# Editing a minibinder against an acyl-ACP thioesterase hotdog domain

The target is an acyl-ACP thioesterase N-terminal hotdog domain-containing protein from Bacteroidota.

Target sequence: MTTFTQRISVSFEDLDELEHVNNVRYLFWVQEIAKAHWQSLAPEALQQEYLWVVLSHYIEYKHSAVLGDVIELKTYVEKSEGVTSVRIVEMFHVPSGKLVVKATTNWCLLQAETKRPARIPQSIYQLFHN

Starting minibinder sequence: MEKRPILIEVKFSKEEELLRLYAYLHPDEPNPKPGLIYNFKNYGLKVTRKEIQEIVDFMAAFVKKLVPNAEITVKKDLEF

A model of the two together, with the target as the first chain:
């Protein structure tokens, strides 16, 4: 299981009217760390041949975050089967270690040329599952 | 240029602490199934109408990237 991490600092642009991180920003961060993880592992040829699209997000908001907070995002692919992968993203407040958000996302692999679902090849499976 | 109808259905219940969005990529079929689902569980987190609209816009933008000729209709059932 390959885990990927990033840290972000909450900026003014991330906030809602209540001065907490806007809920849509967490959704954006979920998608961006997944993209960064894929790009960090996949050879360019695989990135040209295949696309990932979201089928579903399930997001649990546990605690709010505010301006100046540092959030550590951790992600990994929990399961890959057929044409889909289940990705977990967990977001932690640093230094408290509190879980702010947990997201479970179903991703579907597509052939880039045809945009049709593609069975996950072993070469991709091994990137995430060793 | 042909337009492709897409339906985004939004359901919110403050009492249940659930916000759910469904995108139907083929809404005219007999038993349409959502092609994209956002499901938010909100343990005490407050969600405003403005935030719901921003999430709708985020989903709509993603749908437009997948289907550039999409003509999106939004149906909302919001219970605050």
């Amino acid at each position: 299981m390959t885990t990927f991490t990033q840290r972000i600092s909450v900026s003014f642009e991330d906030l809602d009217e209540l001065e907490h991180v806007n809920n849509v920003r967490y959704l954006f961060w979920v998608q961006e760390i997944a993209k960064a993880h894929w790009q960090s592992l996949a050879p360019e040829a695989l990135q040209q041949e295949y696309l990932w699209v979201v089928l579903s997000h399930y997001i649990e908001y546990k605690h709010s975050a505010v301006l100046g907070d540092v959030i550590e995002l951790k992600t990994y692919v929990e399961k890959s089967e057929g044409v889909t992968s289940v990705r977990i993203v967990e977001m932690f407040h640093v230094p408290s270690g509190k879980l702010v958000v947990k997201a479970t996302t179903n991703w579907c692999l597509l052939q880039a040329e045809t945009k049709r679902p593609a069975r996950i090849p072993q070469s991709i499976y091994q990137l995430f599952h060793n | 240029m042909e337009k492709r109808p897409i339906l985004i259905e939004v359901k919110f219940s403050k009492e249940e602490e659930l916000l759910r969005l469904y995108a139907y990529l083929h809404p005219d079929e007999p038993n349409p199934k959502p092609g994209l689902i956002y499901n938010f569980k909100n343990y005490g987190l407050k969600v405003t109408r403005k935030e719901i609209q921003e999430i709708v816009d985020f989903m709509a933008a993603f749908v437009k990237k997948l289907v550039p000729n999409a003509e999106i209709t939004v149906k909302k059932d919001l219970e605050f």

All structures and outcomes here are predictions from computer models, and none has been measured.

## Step 1: E54S

E54, on the binder's helix, hydrogen bonds to target N22. What happens when it becomes a shorter, uncharged serine?

Result: The variant ranks far lower than the starting design, which remains the incumbent, meaning the best design so far. No reliable complex is predicted. Serine can form hydrogen bonds too, but probably cannot reach N22.

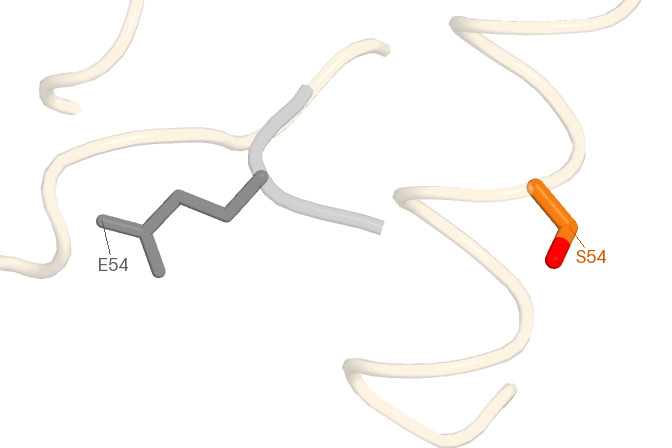
E54S, with the old side chain in gray and the new in orange; target residues, blue in close-ups, are too distant to appear here. Each close-up shows one of several predicted models, with close polar atoms joined by dashes; a bond that most other predictions lack is treated as absent in the text.

## Step 2: I55F

Binder I55, next along the helix, only grazes target V24. How does a larger, aromatic phenylalanine fare?

Result: I55F ranks far higher and becomes the incumbent. The ring lies against target N23, V24, L27 and Y61, suggesting that it fills a largely hydrophobic space that isoleucine leaves open. Elsewhere, binder E51 gains contact with target N23 and no longer sits near the like charge of target D16, while binder L36 and F62 lose their packing against target V54.

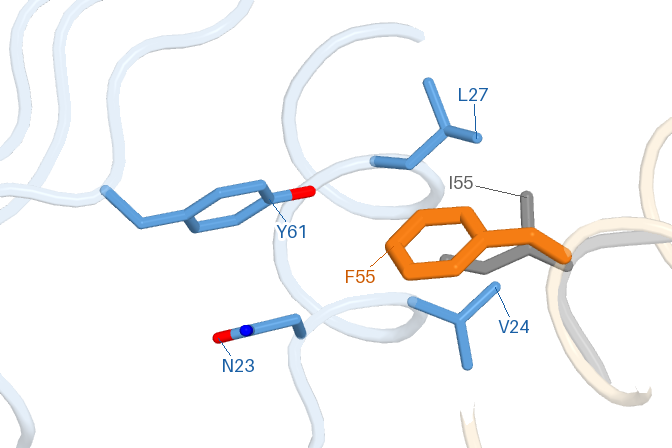
I55F with target N23, V24, L27 and Y61.

## Step 3: N39I

N39, on the binder's third strand, makes backbone hydrogen bonds with target H57 and I59 and rests against target Y58. Does a nonpolar isoleucine change the ranking?

Result: The variant ranks about the same, and the incumbent stays. All these contacts persist, probably because strand pairing relies on backbone atoms that both residues share. Binder F62 gains packing against target V53, while binder E51 again approaches the like-charged target D16.

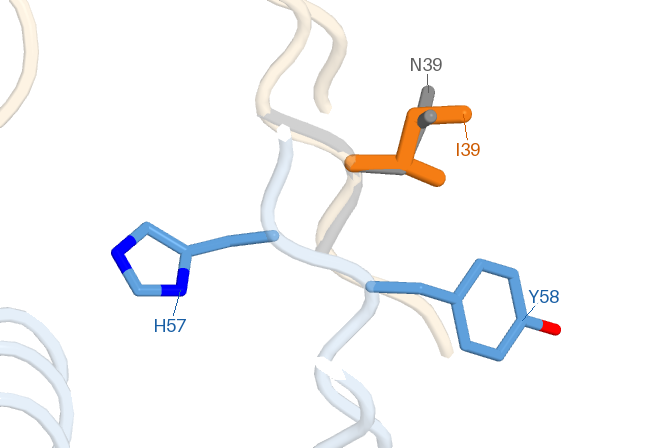
N39I with target H57 and Y58.

## Step 4: Y38W

Binder Y38, on the same strand, contacts target L27 and H57. What does tryptophan's double ring do here?

Result: The edit is computed to be strongly unfavorable and is dropped. The binder can no longer be placed with confidence. Tryptophan is still aromatic, but may be too wide for the available space.

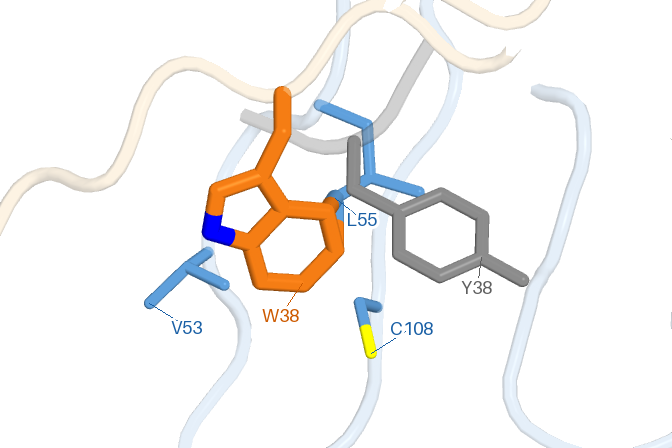
Y38W, with the old binder overlaid on the new pose, beside target V53, L55 and C108.

## Step 5: E51W

In the incumbent's helix, E51 rests against target N23 and hydrogen bonds to it. How does tryptophan compare?

Result: It ranks far lower, with no dependable binding arrangement, so E51 stays. A bulky ring likely cannot reproduce the fit between a flexible glutamate and the asparagine's polar groups.

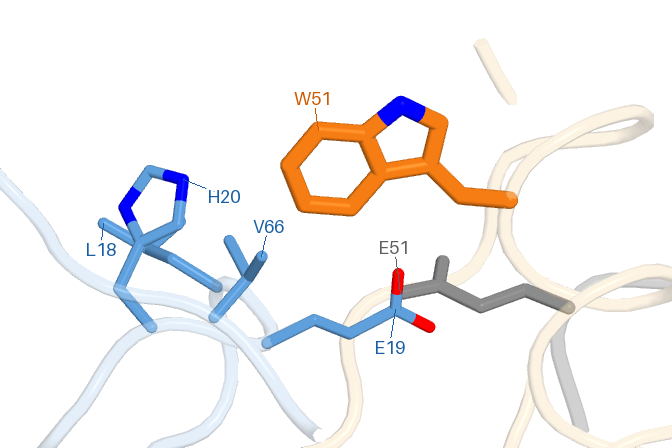
E51W, with the old binder overlaid on the new pose, beside target L18, E19, H20 and V66.

## Step 6: G35S

Binder G35, on the third strand, has only glancing contact with target L55. What follows from adding serine's small polar side chain?

Result: The edit is computed to be roughly neutral and is not kept. Serine also just brushes L55, which suggests that this position contributes little to the interface.

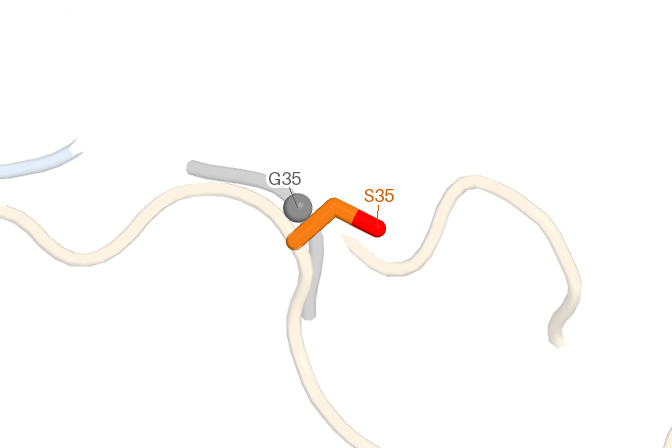
G35S, with no target residue near enough to draw.

## Step 7: F62Y

F62, on the binder's helix, now lightly touches target V53 and V54. Does the extra hydroxyl of tyrosine matter?

Result: The variant ranks higher, and F62Y joins I55F in the incumbent. Y62 presses against target V54 and hydrogen bonds to its backbone, and binder L36 regains its packing there. The hydroxyl probably helps by supplying a partner for an exposed backbone group on the target strand.

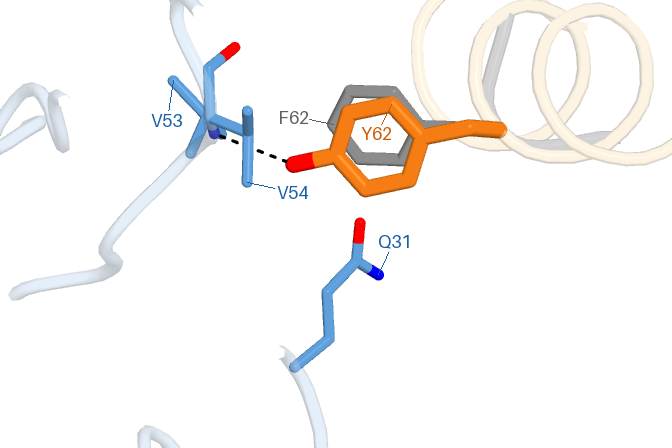
F62Y with target Q31, V53 and V54.

## Step 8: G35V

Binder G35 still just skims target L55. What about valine, a branched hydrophobic residue common in strands?

Result: The ranking hardly moves, so glycine remains. Valine makes only marginal contact with target V54 and L55. Like serine, it seems too peripheral to bury much surface.

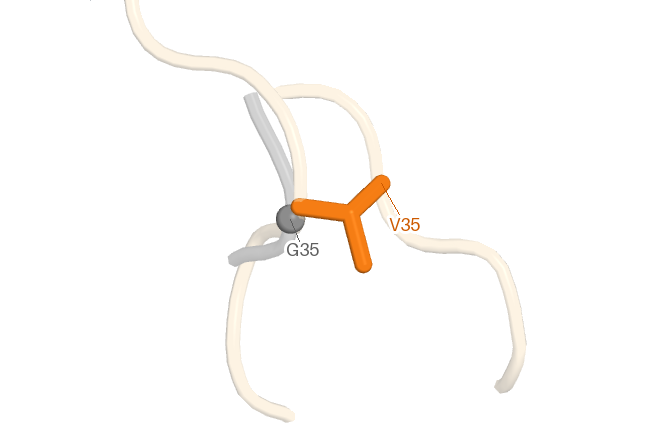
G35V, with no target residue within drawing range.

## Step 9: K50N

Binder K50, on the helix, forms a salt bridge with target E17 in the starting model but only just reaches it in the incumbent. How does a neutral asparagine fare?

Result: K50N ranks far lower and is discarded. The prediction yields no trustworthy complex. Lysine's attraction to E17 may matter even at a distance, although so faint a contact does not by itself explain so large a drop.

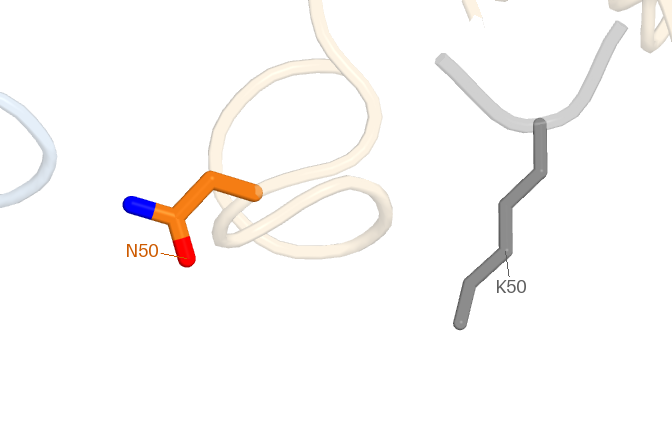
K50N, with the old binder overlaid on the new pose.

## Step 10: F40M

F40, on the binder's third strand, nestles against target L27, I59 and Y61. What is the effect of methionine, also hydrophobic but flexible?

Result: The swap is computed to be highly unfavorable, leaving the binder's placement uncertain, and F40 is retained. Hydrophobicity alone appears insufficient. A broad, rigid ring may span these target residues in a way that a slender chain cannot.

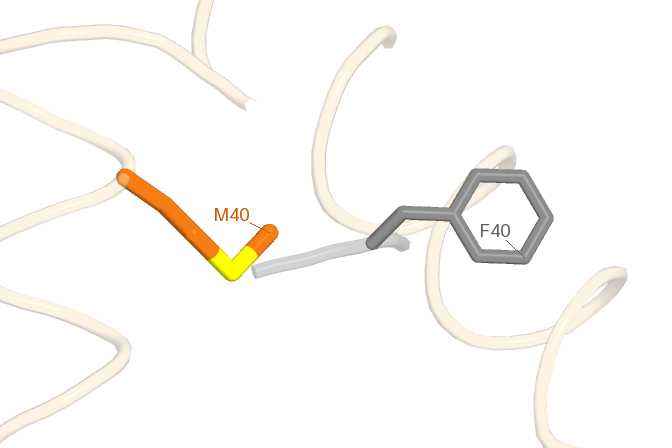
F40M, with the old binder overlaid on the new pose.

## Step 11: Y38E

Binder Y38 extends from the strand toward target L27 and H57, contacting both. What if it becomes a smaller, negatively charged glutamate?

Result: This variant ranks far lower and has no convincing docked model, so tyrosine stays. Glutamate probably gives up ring packing while putting a charge beside leucine. Together with Y38W, this suggests that both shape and chemistry matter here.

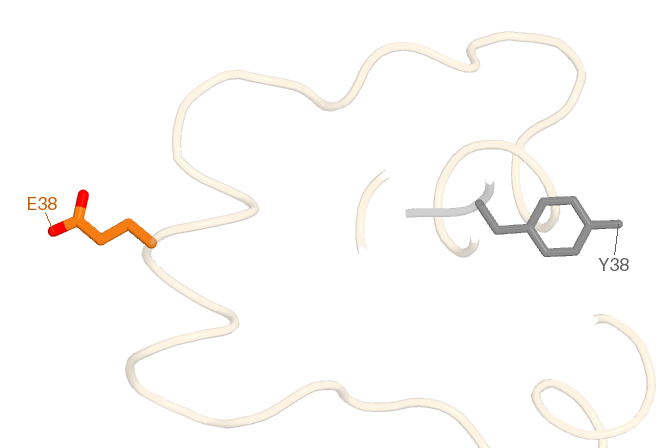
Y38E, with the old binder overlaid on the new pose.

## Step 12: F58R

Binder F58 lies helix against helix, touching target V24, L27, F28 and Q31. How does this surface respond to a long, positively charged arginine?

Result: F58R is computed to be strongly unfavorable and is set aside. No reliable pose emerges. Burying arginine would strip water from its charge, a cost that this mostly nonpolar patch is unlikely to repay.

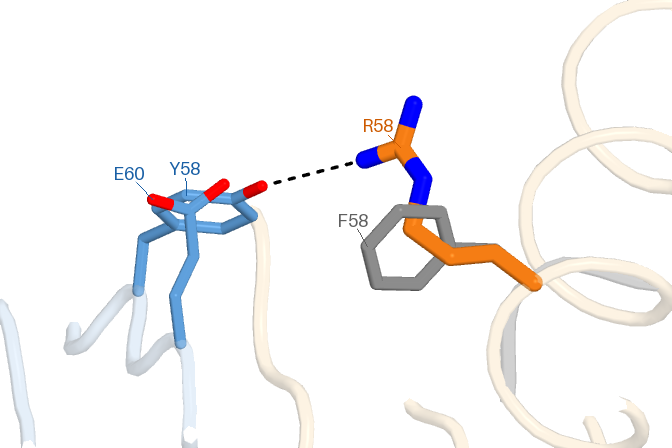
F58R, with the old binder overlaid on the new pose, beside target Y58 and E60.

## Step 13: K50Y

K50 on the binder's helix remains in faint contact with target E17. What does tyrosine, with its ring and hydroxyl, do in its place?

Result: Tyrosine ranks far lower, without a well-defined complex, and lysine is kept. Both replacements at this position remove the positive charge, which makes lost attraction a plausible shared cause, though an unproven one.

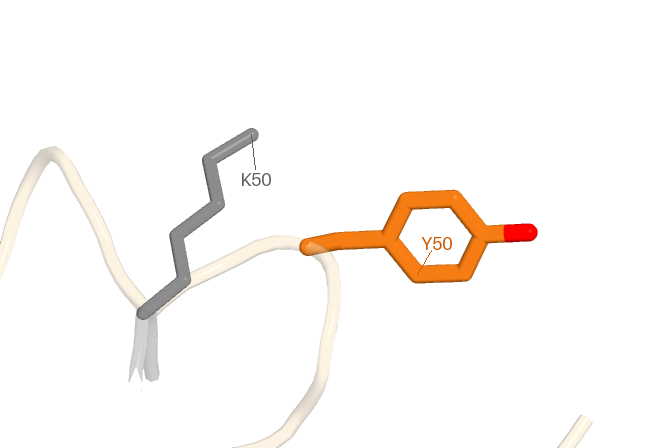
K50Y, with the old binder overlaid on the new pose.

## Step 14: F55H

In the incumbent's helix, F55 contacts target N23, V24 and L27. How does histidine's smaller, more polar ring compare?

Result: The incumbent holds, as F55H ranks far lower and cannot be docked confidently. Since isoleucine also trails phenylalanine by a wide margin, the site seems to need a side chain that is both large and nonpolar.

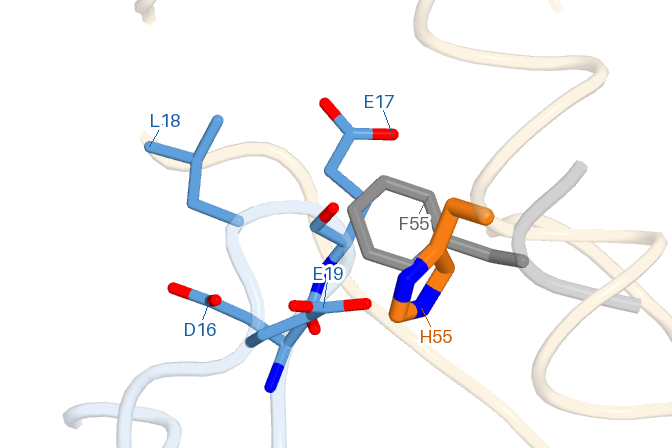
F55H, with the old binder overlaid on the new pose, beside target D16, E17, L18 and E19.

## Step 15: K41W

Binder K41, on the third strand, pairs its backbone with target I59 and Y61 and lies against target E60. What changes with tryptophan?

Result: The variant ranks lower, so K41 stays. Tryptophan preserves these contacts and adds both packing and a hydrogen bond with target Y58, so added contacts do not ensure a better rank. The cost may be electrostatic, since a positive charge beside target E60 disappears and binder E51 comes close to the like-charged target D16.

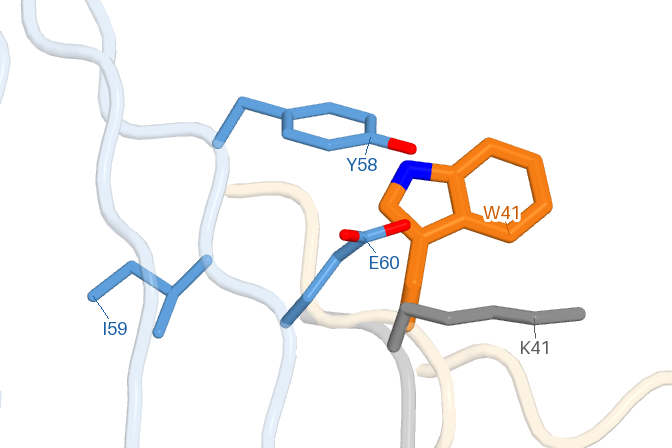
K41W with target Y58, I59 and E60.

## Step 16: L66F

Binder L66, far along the helix, grazes target V53. Does a bulkier phenylalanine make a difference?

Result: L66F ranks about level with the incumbent and is not carried forward. Binder F66 and Y62 both settle against V53, and binder K46 meets target L18. These additions do not explain the flat outcome, though leucine may already provide most of what this spot offers.

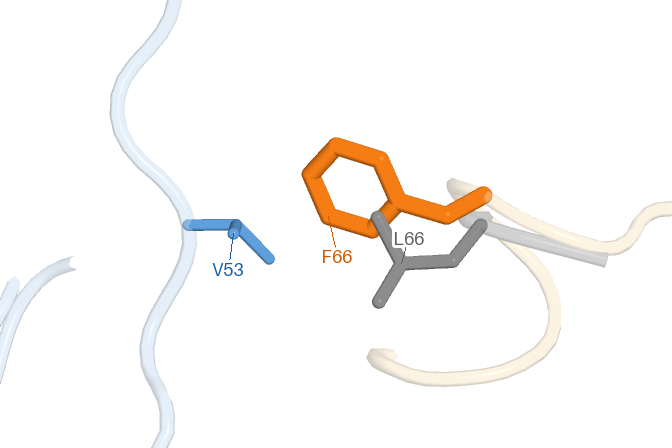
L66F with target V53.

## Step 17: Y62I

Y62, on the binder's helix, rests on target V54 and hydrogen bonds to its backbone. How does isoleucine fare beside this valine?

Result: The edit is computed to be unfavorable, and Y62 remains. Isoleucine only brushes target Q31, and binder L36 also loses its packing against V54. The shorter side chain has no hydroxyl, so the outcome supports the idea that tyrosine's reach and hydrogen bond matter.

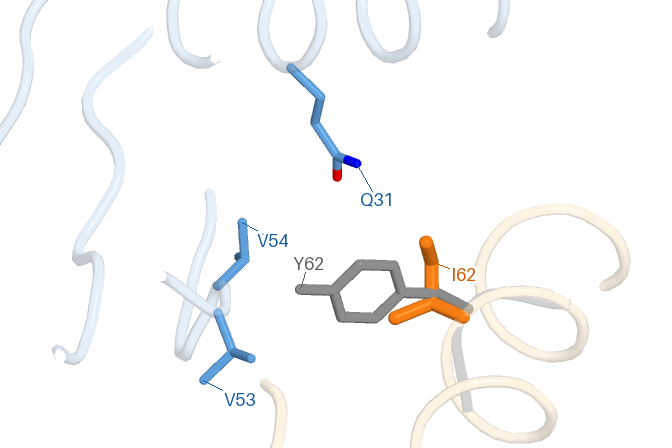
Y62I with target Q31, V53 and V54.

## Step 18: N42F

Binder N42, on the third strand, makes slight contact with target N23 and Y61. What happens when its small amide becomes a phenylalanine ring?

Result: N42F ranks higher and enters the incumbent. The ring packs against both target residues, although binder L36 loses its packing against target V54. Phenylalanine likely extends the buried patch around binder F40 and F55.

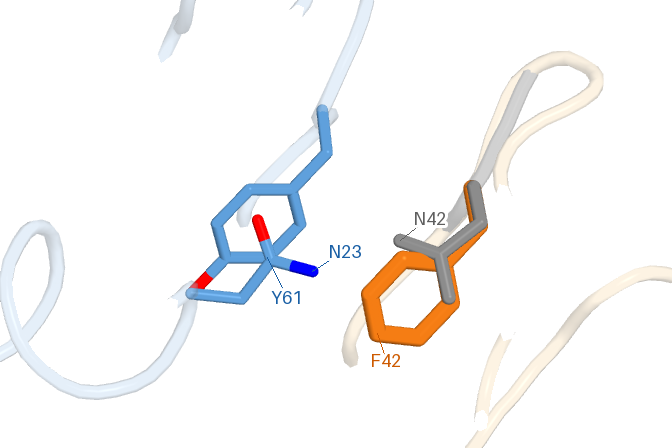
N42F with target N23 and Y61.

## The final design

The best design overall carries I55F, F62Y and N42F. It ranks far higher than the start, and its interface is predicted with confidence.

Final sequence: MEKRPILIEVKFSKEEELLRLYAYLHPDEPNPKPGLIYNFKFYGLKVTRKEIQEFVDFMAAYVKKLVPNAEITVKKDLEF

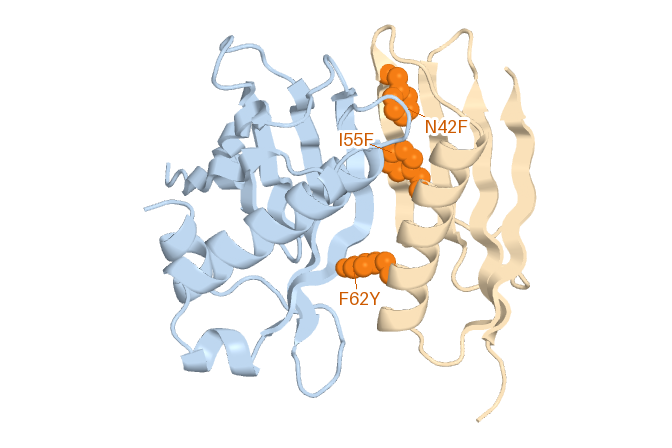
The whole final complex, with the target in pale blue, the binder in pale orange and the side chains that differ from the start as orange spheres.

## What this target wants from a binder

The predictions favor a binder strand that pairs with the target's strand, using the backbones of binder I37, N39, K41 and Y43 against target L55, H57, I59 and Y61.

They also favor aromatic side chains beside that pairing. Phenylalanines at binder positions 40, 42, 55 and 58 together cover target N23, V24, L27, F28, Q31, I59 and Y61. Tyrosine is preferred at binder position 38, against target H57, and at binder position 62, where it reaches the backbone of target V54.

Among polar residues, the models favor keeping binder E51 and E54 for hydrogen bonds to target N23 and N22, and binder K41 and K50 near the acidic target E60 and E17. The edits tried at binder positions 35, 39 and 66 make little difference.

The predictions argue against putting charged or more polar residues in the binder's aromatic patch, trading its rings at 40 or 62 for nonaromatic chains, shortening its E54, removing its lysine at 50, or placing tryptophan at its positions 38, 41 or 51.